# Refining a minibinder against a winged helix DNA-binding protein

The surface this minibinder covers is a largely helical patch on a winged helix DNA-binding protein from Pseudomonadota. It offers an exposed phenylalanine, polar groups nearby, and a loop rich in lysine and arginine.

Target sequence: MSDTLSQLESDLNGPLVASAHLVVEGQVPASEFEFGMILTWNAFSRWATSCMSAAGAPDLGMVDIMVLNHICHRGKQKKLADICFTLNFADTHIVSYSLRKLSGSLLISSKKIGKEVFYSPTKKGLALVERYVTVRTKCLVPSIDQNLVEKLSSTARTLREMSGTYDQAARAASSLV

Starting binder: MPTQEELLERARKANPNNFRSVALDAIEVAARSPDGEEFLREFLAAHGGDDAGDDLLEELFERYKALR

Predicted complex (target, then binder):
């Protein structure tokens, strides 16, 4: 009785995790990681949409921002399948809808070569992304402490590893049905 | 696990709706292979040739390295 109550109090006062009922002995770091992802994603999404709104496109959502920035990256034309894979979207309809919206806004253009459709940025799209980068440089970059810079690189590597781990686990769980 | 040859054939037949699943399988096979980087280059060529997909090849390599 006393040990059970003491354990419950420890669980409630321990590090904040995504779901306390999923915390088993030796797995607290994974739950802490998941909660950190939730907090970071929600904050990043608000930041990215606010940044794009300040850049002049308040009607672009988070998917539109990710897709447009990726299409502008390195200036090479890109296919739907490659965009979905690189951004880790399993549902191509989410990206296809965004591509139609971005094309309708004249931010990207498409070209059909054989059976394939390739996307590239327009001058308007490049100009919008440049304004996005300007807002980011003014509003976000100065707040990134120098000590945080090295941790960001290490955290990004961990996020890539866990992305693979979650994808593998999800596929394994699907086999249990 | 699929063989490398099976995955090359799947890459040739892939469409946008199934490419991600095929690519994830290819990355897992590559991670277990001593010639994983060479295989992923062949996989990309089978998918779309040399469309100058530096981003795609780089992402395949990054995910492959993350599994090793």
């Amino acid at each position: 009785m006393s040990d059970t109550l003491s354990q419950l109090e420890s669980d409630l006062n321990g590090p904040l995790v995504a779901s306390a009922h999923l915390v088993v002995e030796g797995q607290v770091p994974a739950s802490e990681f998941e909660f950190g992802m939730i907090l970071t994603w929600n904050a990043f999404s608000r930041w990215a949409t606010s940044c794009m709104s300040a850049a002049g496109a308040p009607d672009l959502g988070m998917v539109d921002i990710m897709v447009l920035n990726h299409i502008c990256h390195r200036g090479k034309q890109k296919k739907l399948a490659d965009i979905c894979f690189t951004l880790n979207f399993a549902d191509t309809h989410i990206v296809s809808y965004s591509l139609r919206k971005l094309s309708g806004s004249l931010l990207i253009s498409s070209k059909k070569i054989g059976k394939e459709v390739f996307y590239s940025p327009t001058k308007k799209g490049l100009a919008l992304v440049e304004r996005y980068v300007t807002v980011r440089t003014k509003c976000l970059v100065p707040s990134i402490d120098q000590n945080l810079v090295e941790k960001l690189s290490s955290t990004a590597r961990t996020l890539r590893e866990m992305s693979g781990t979650y994808d593998q686990a999800a596929r394994a769980a699907s086999s249990l049905v | 696990m699929p063989t490398q040859e099976e995955l090359l054939e799947r890459a040739r037949k892939a469409n946008p709706n199934n490419f991600r699943s095929v690519a994830l399988d290819a990355i897992e096979v590559a991670a277990r292979s001593p010639d994983g980087e060479e295989f992923l280059r062949e996989f990309l060529a089978a998918h779309g040739g040399d469309d100058a997909g530096d981003d795609l090849l780089e992402e395949l390599f990054e995910r492959y390295k993350a599994l090793r």

Nothing here comes from an assay: all structures and effects on binding are computed predictions. The binder has 68 residues, so every residue numbered 70 or above is the target's; all lower numbers mentioned are the binder's.

At the start, binder F19, A23, I27, L56 and L60 gather around target F85. Binder R20 and R63 hydrogen-bond to target N88, while acidic residues on helix 4 meet the basic loop. Each round modifies the parent, meaning the best design so far.

## Round 1: F19H+R20M

With F19H+R20M on the binder, predicted affinity falls far below the parent's. On helix 2, F19 rests against target A81 and F85, while R20 bonds to N88 and forms a salt bridge with D167. The variant cannot be placed reliably. A more polar ring and a lost charge could each be responsible.

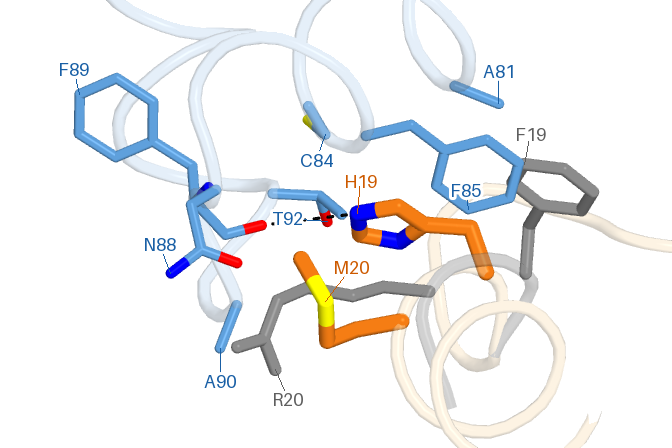
F19H+R20M near target A81, F85 and N88, with old side chains gray, new ones orange and target residues blue. These views use one predicted model apiece and draw its polar contacts as dashes; the description keeps to bonds found in a majority of the models.

## Round 2: A52P

Versus the parent, A52P is predicted to bind about equally well. Loop residue A52 only grazes target K76, and proline makes no lasting contact, so little seems at stake. Binder H47 also loses its hydrogen bond to K79. The parent stays.

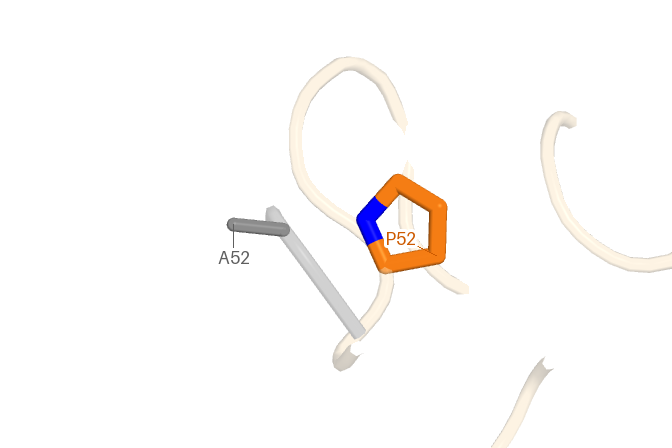
A52P, with the old binder overlaid on the new pose and no target residue close enough to draw.

## Round 3: N17Y+D54K

With N17Y+D54K, modelled binding suffers badly. In the parent, loop residue N17 hydrogen-bonds to target T92, and D54 on helix 4 pairs with K76. No trustworthy complex emerges for the variant. Tyrosine may be too bulky, or the basic loop may repel lysine.

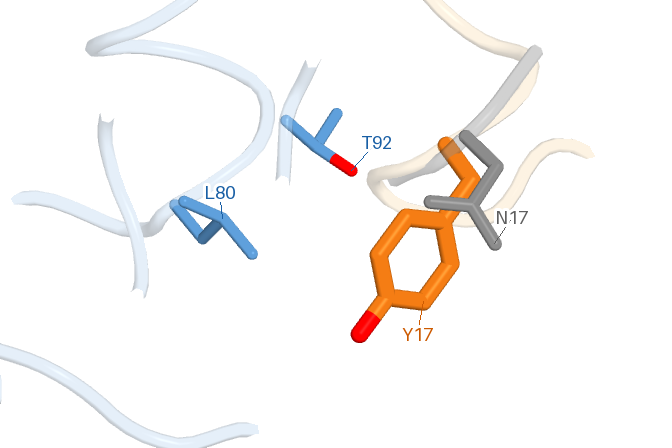
N17Y, overlaid on the parent's pose, near target L80 and T92.

## Round 4: F19Y+E28N

Benchmarked against the parent, F19Y+E28N ranks about the same for predicted binding and is not kept. Tyrosine preserves the contacts with target A81 and F85, suggesting room for its hydroxyl. Further along helix 2, E28 only brushes Q168 and R171, and asparagine still skims Q168.

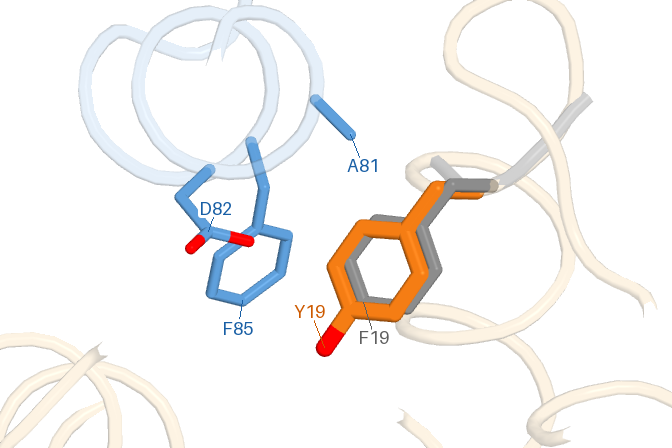
F19Y beside target A81, D82 and F85.

## Round 5: A52S

A52S leaves predicted affinity roughly matched to the parent's. Serine gives up alanine's faint touch on target K76 and finds no steady partner for its hydroxyl. The starting design remains the parent.

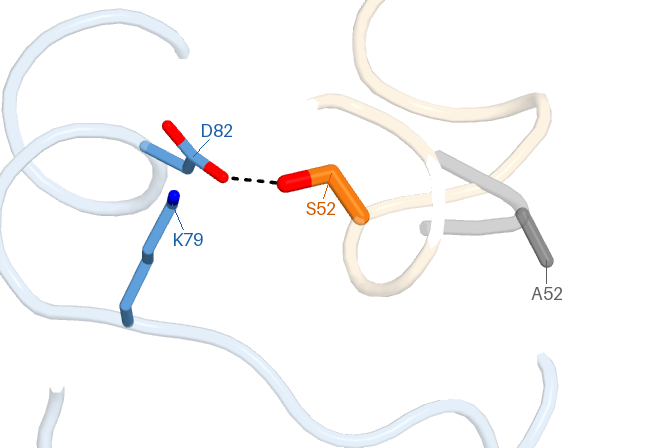
A52S near target K79 and D82, with the old binder overlaid on the new pose.

## Round 6: G53D

Compared with the parent, G53D is predicted to bind better. The loop glycine has no stable target contact, whereas aspartate forms a salt bridge with K78. That attraction apparently outweighs both the nearby negative charge of target D82 and the loss of binder H47's hydrogen bond to K79. G53D is carried forward.

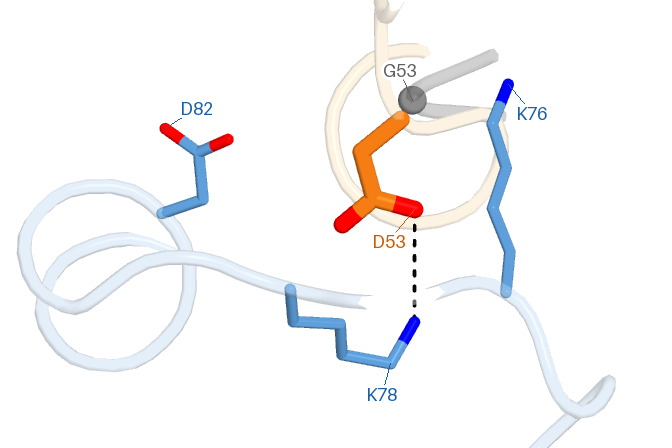
G53D among target K76, K78 and D82.

## Round 7: R20L

With R20L, computed binding suffers severely. Leucine still lies against target F85 and A90, but cannot reproduce arginine's hydrogen bond to N88 or salt bridge with D167. Nonpolar contact alone appears insufficient here.

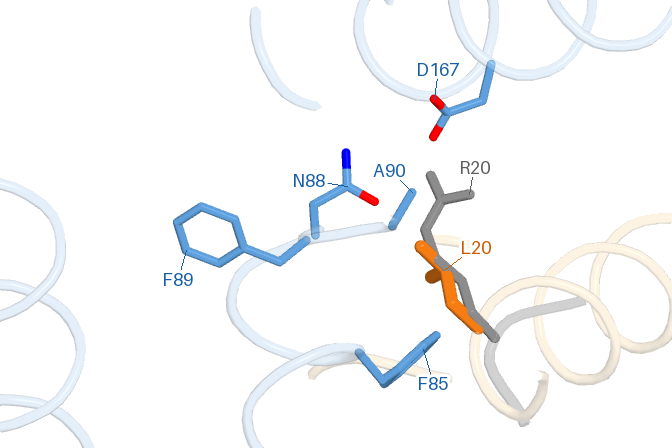
R20L near target F85, N88, A90 and D167.

## Round 8: R20F

Set against the parent, R20F ranks lower for predicted binding. The ring spreads over target F85, N88, F89 and A90, yet forfeits the same polar bonds. Its broader contact may explain why it costs less than leucine.

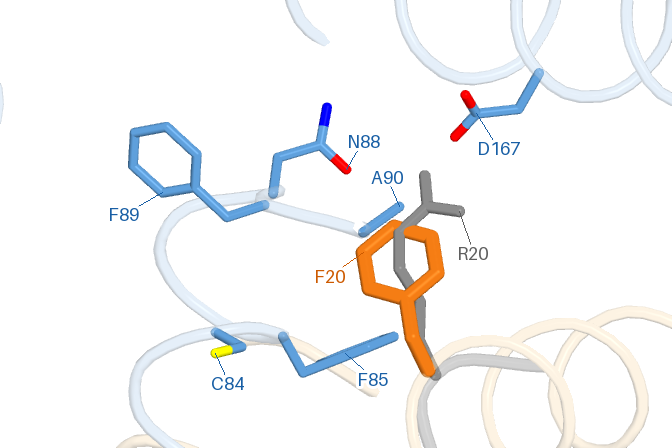
R20F near target F85, N88, F89, A90 and D167.

## Round 9: R63Q

R63Q sharply decreases predicted affinity relative to the parent. From helix 4, arginine lies along target F85 and hydrogen-bonds to its backbone and to N88. Glutamine scarcely reaches F85. Although it can donate hydrogen bonds, it is probably too short to make these ones.

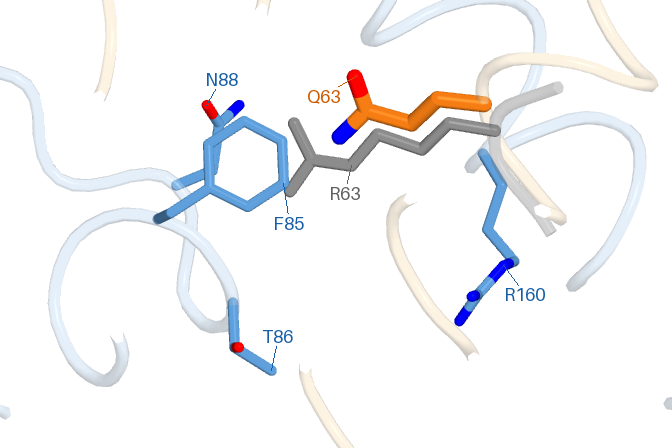
R63Q near target F85, T86, N88 and R160.

## Round 10: A52I+D53G

Versus the parent, A52I+D53G is expected to bind worse. In this parent, the backbone of A52 hydrogen-bonds to target K76. Isoleucine keeps no regular contact, and glycine removes the salt bridge with K78. Undoing round 6 plausibly explains the decline, though isoleucine may contribute.

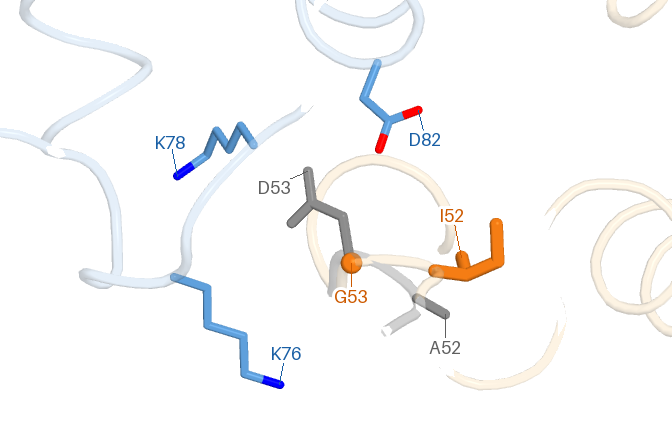
A52I+D53G near target K76, K78 and D82.

## Round 11: R63N

In the case of R63N, predicted binding deteriorates greatly, and no dependable binding arrangement is found. Asparagine is shorter still than glutamine, which supports the inference that arginine's reach to target F85 and N88 matters. Its charge may count too.

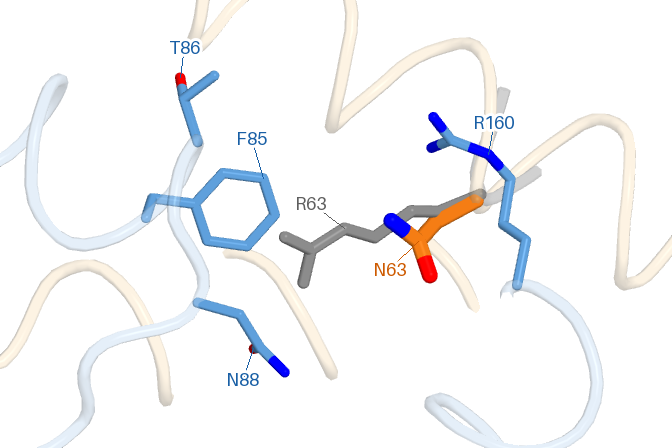
R63N, overlaid on the parent's pose, near target F85, T86 and N88.

## Round 12: F19L

Benchmarked against the parent, F19L ranks far lower for modelled binding. Phenylalanine covers target A81 and F85, while the leucine variant's placement is too uncertain to read contacts from. Since tyrosine is tolerated in round 4, the site seems to favor a six-membered aromatic ring over hydrophobicity alone.

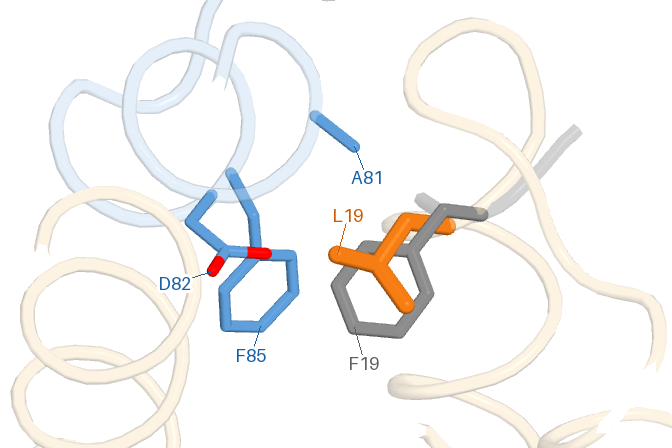
F19L, overlaid on the parent's pose, beside target A81, D82 and F85.

## Round 13: H47W+D54E

With H47W+D54E, predicted affinity rises above the parent's. On helix 3, tryptophan retains histidine's contact with target K79 and hydrogen bond to D82, and its larger ring also reaches A81. The longer glutamate turns a glancing contact with R74 into a salt bridge. Either could drive the gain, which comes despite some lost packing elsewhere. Both join the parent.

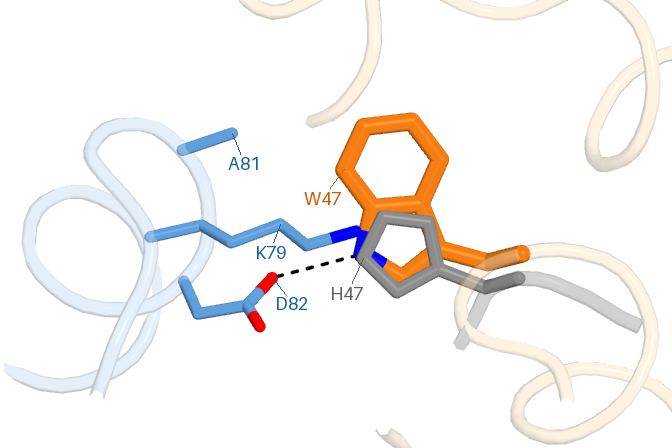
H47W beside target K79, A81 and D82.

## Round 14: N17D+A52P

Relative to the parent, N17D+A52P is predicted to bind better. Aspartate keeps the hydrogen bond to target T92, while position 52 loses its backbone bond to K76. Elsewhere, binder P16 regains contact with L80, and binder L24 loses F85 and R171. These shifts do not clearly explain the gain. Proline may stiffen the loop, but alone it is neutral in the earlier parent of round 2. Both substitutions are carried forward.

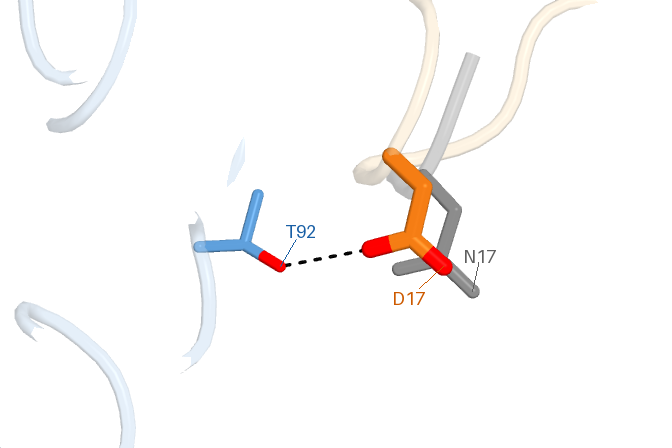
N17D beside target T92.

## Round 15: R20H+W47Y

With R20H+W47Y, computed binding suffers. Histidine preserves the hydrogen bond to target N88 but not the salt bridge with D167. Tyrosine still meets K79 and bonds to D82, but no longer covers A81. Either loss could matter, and the parent stays.

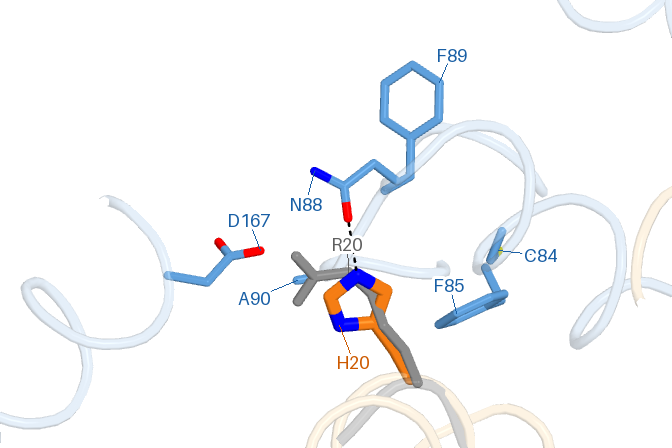
R20H near target F85, N88, F89 and D167.

## Round 16: A23L+D25E

Set beside the parent, A23L+D25E ranks far lower for predicted binding. On helix 2, the small A23 sits against target F85, and D25 pairs with R171. The variant has no convincing docked position. Leucine may crowd F85, although the lengthened acid cannot be ruled out.

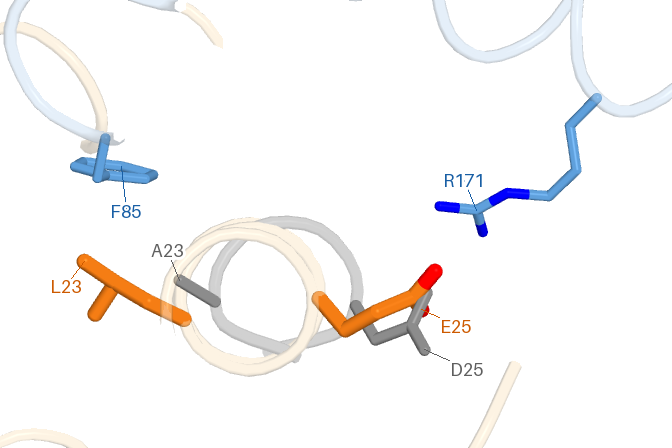
A23L+D25E, overlaid on the parent's pose, near target F85 and R171.

## Round 17: W47Y

W47Y alone drops predicted affinity far below the parent's. Tryptophan engages target K79, A81 and D82, whereas this variant cannot be positioned with confidence. The smaller ring may fill the site poorly. The contacts do not explain why it fares less badly alongside R20H, so that interpretation is tentative.

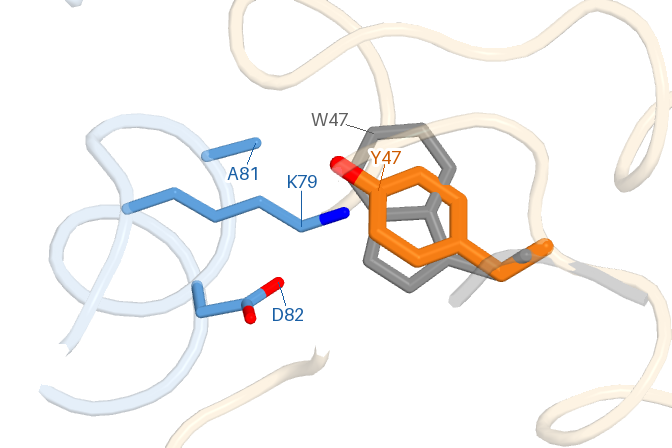
W47Y, overlaid on the parent's pose, beside target K79, A81 and D82.

## What this target wants from a binder

The best design carries N17D+H47W+A52P+G53D+D54E and is predicted to bind far better than the start, with a confidently modelled interface.

Final sequence: MPTQEELLERARKANPDNFRSVALDAIEVAARSPDGEEFLREFLAAWGGDDPDEDLLEELFERYKALR

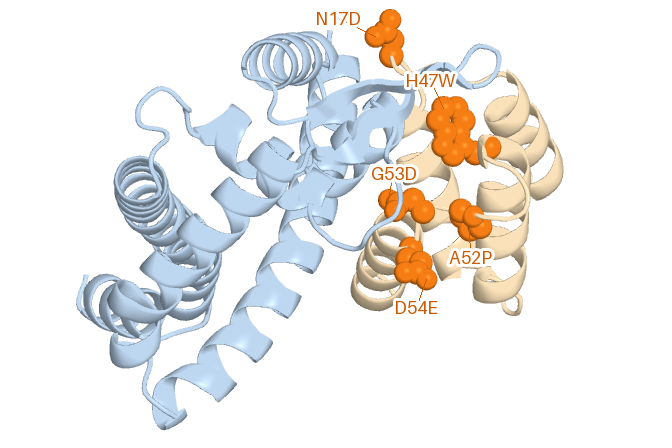
The final complex, with the target pale blue, the binder pale orange and side chains that differ from the start as orange spheres.

The predictions favor a close nonpolar fit around target F85: phenylalanine or tyrosine at binder position 19, probably a small residue at 23, and support from the untested I27, L56 and L60. They favor arginine at both 20 and 63, where a long side chain can lie against F85 and still reach polar partners, including N88 for both and D167 for R20.

Around that core, the favored design has tryptophan at 47, combining broad contact with a hydrogen bond to target D82, and acids at 53, 54, 55 and 58 facing target R74 and K78. D17 and P52 are favored as a pair, for unclear reasons. The predictions argue against replacing either arginine, leucine at 19 and tyrosine at 47. Less certainly, because the evidence comes from paired substitutions, they also discourage bulk at 17 or 23 and positive charge at 54.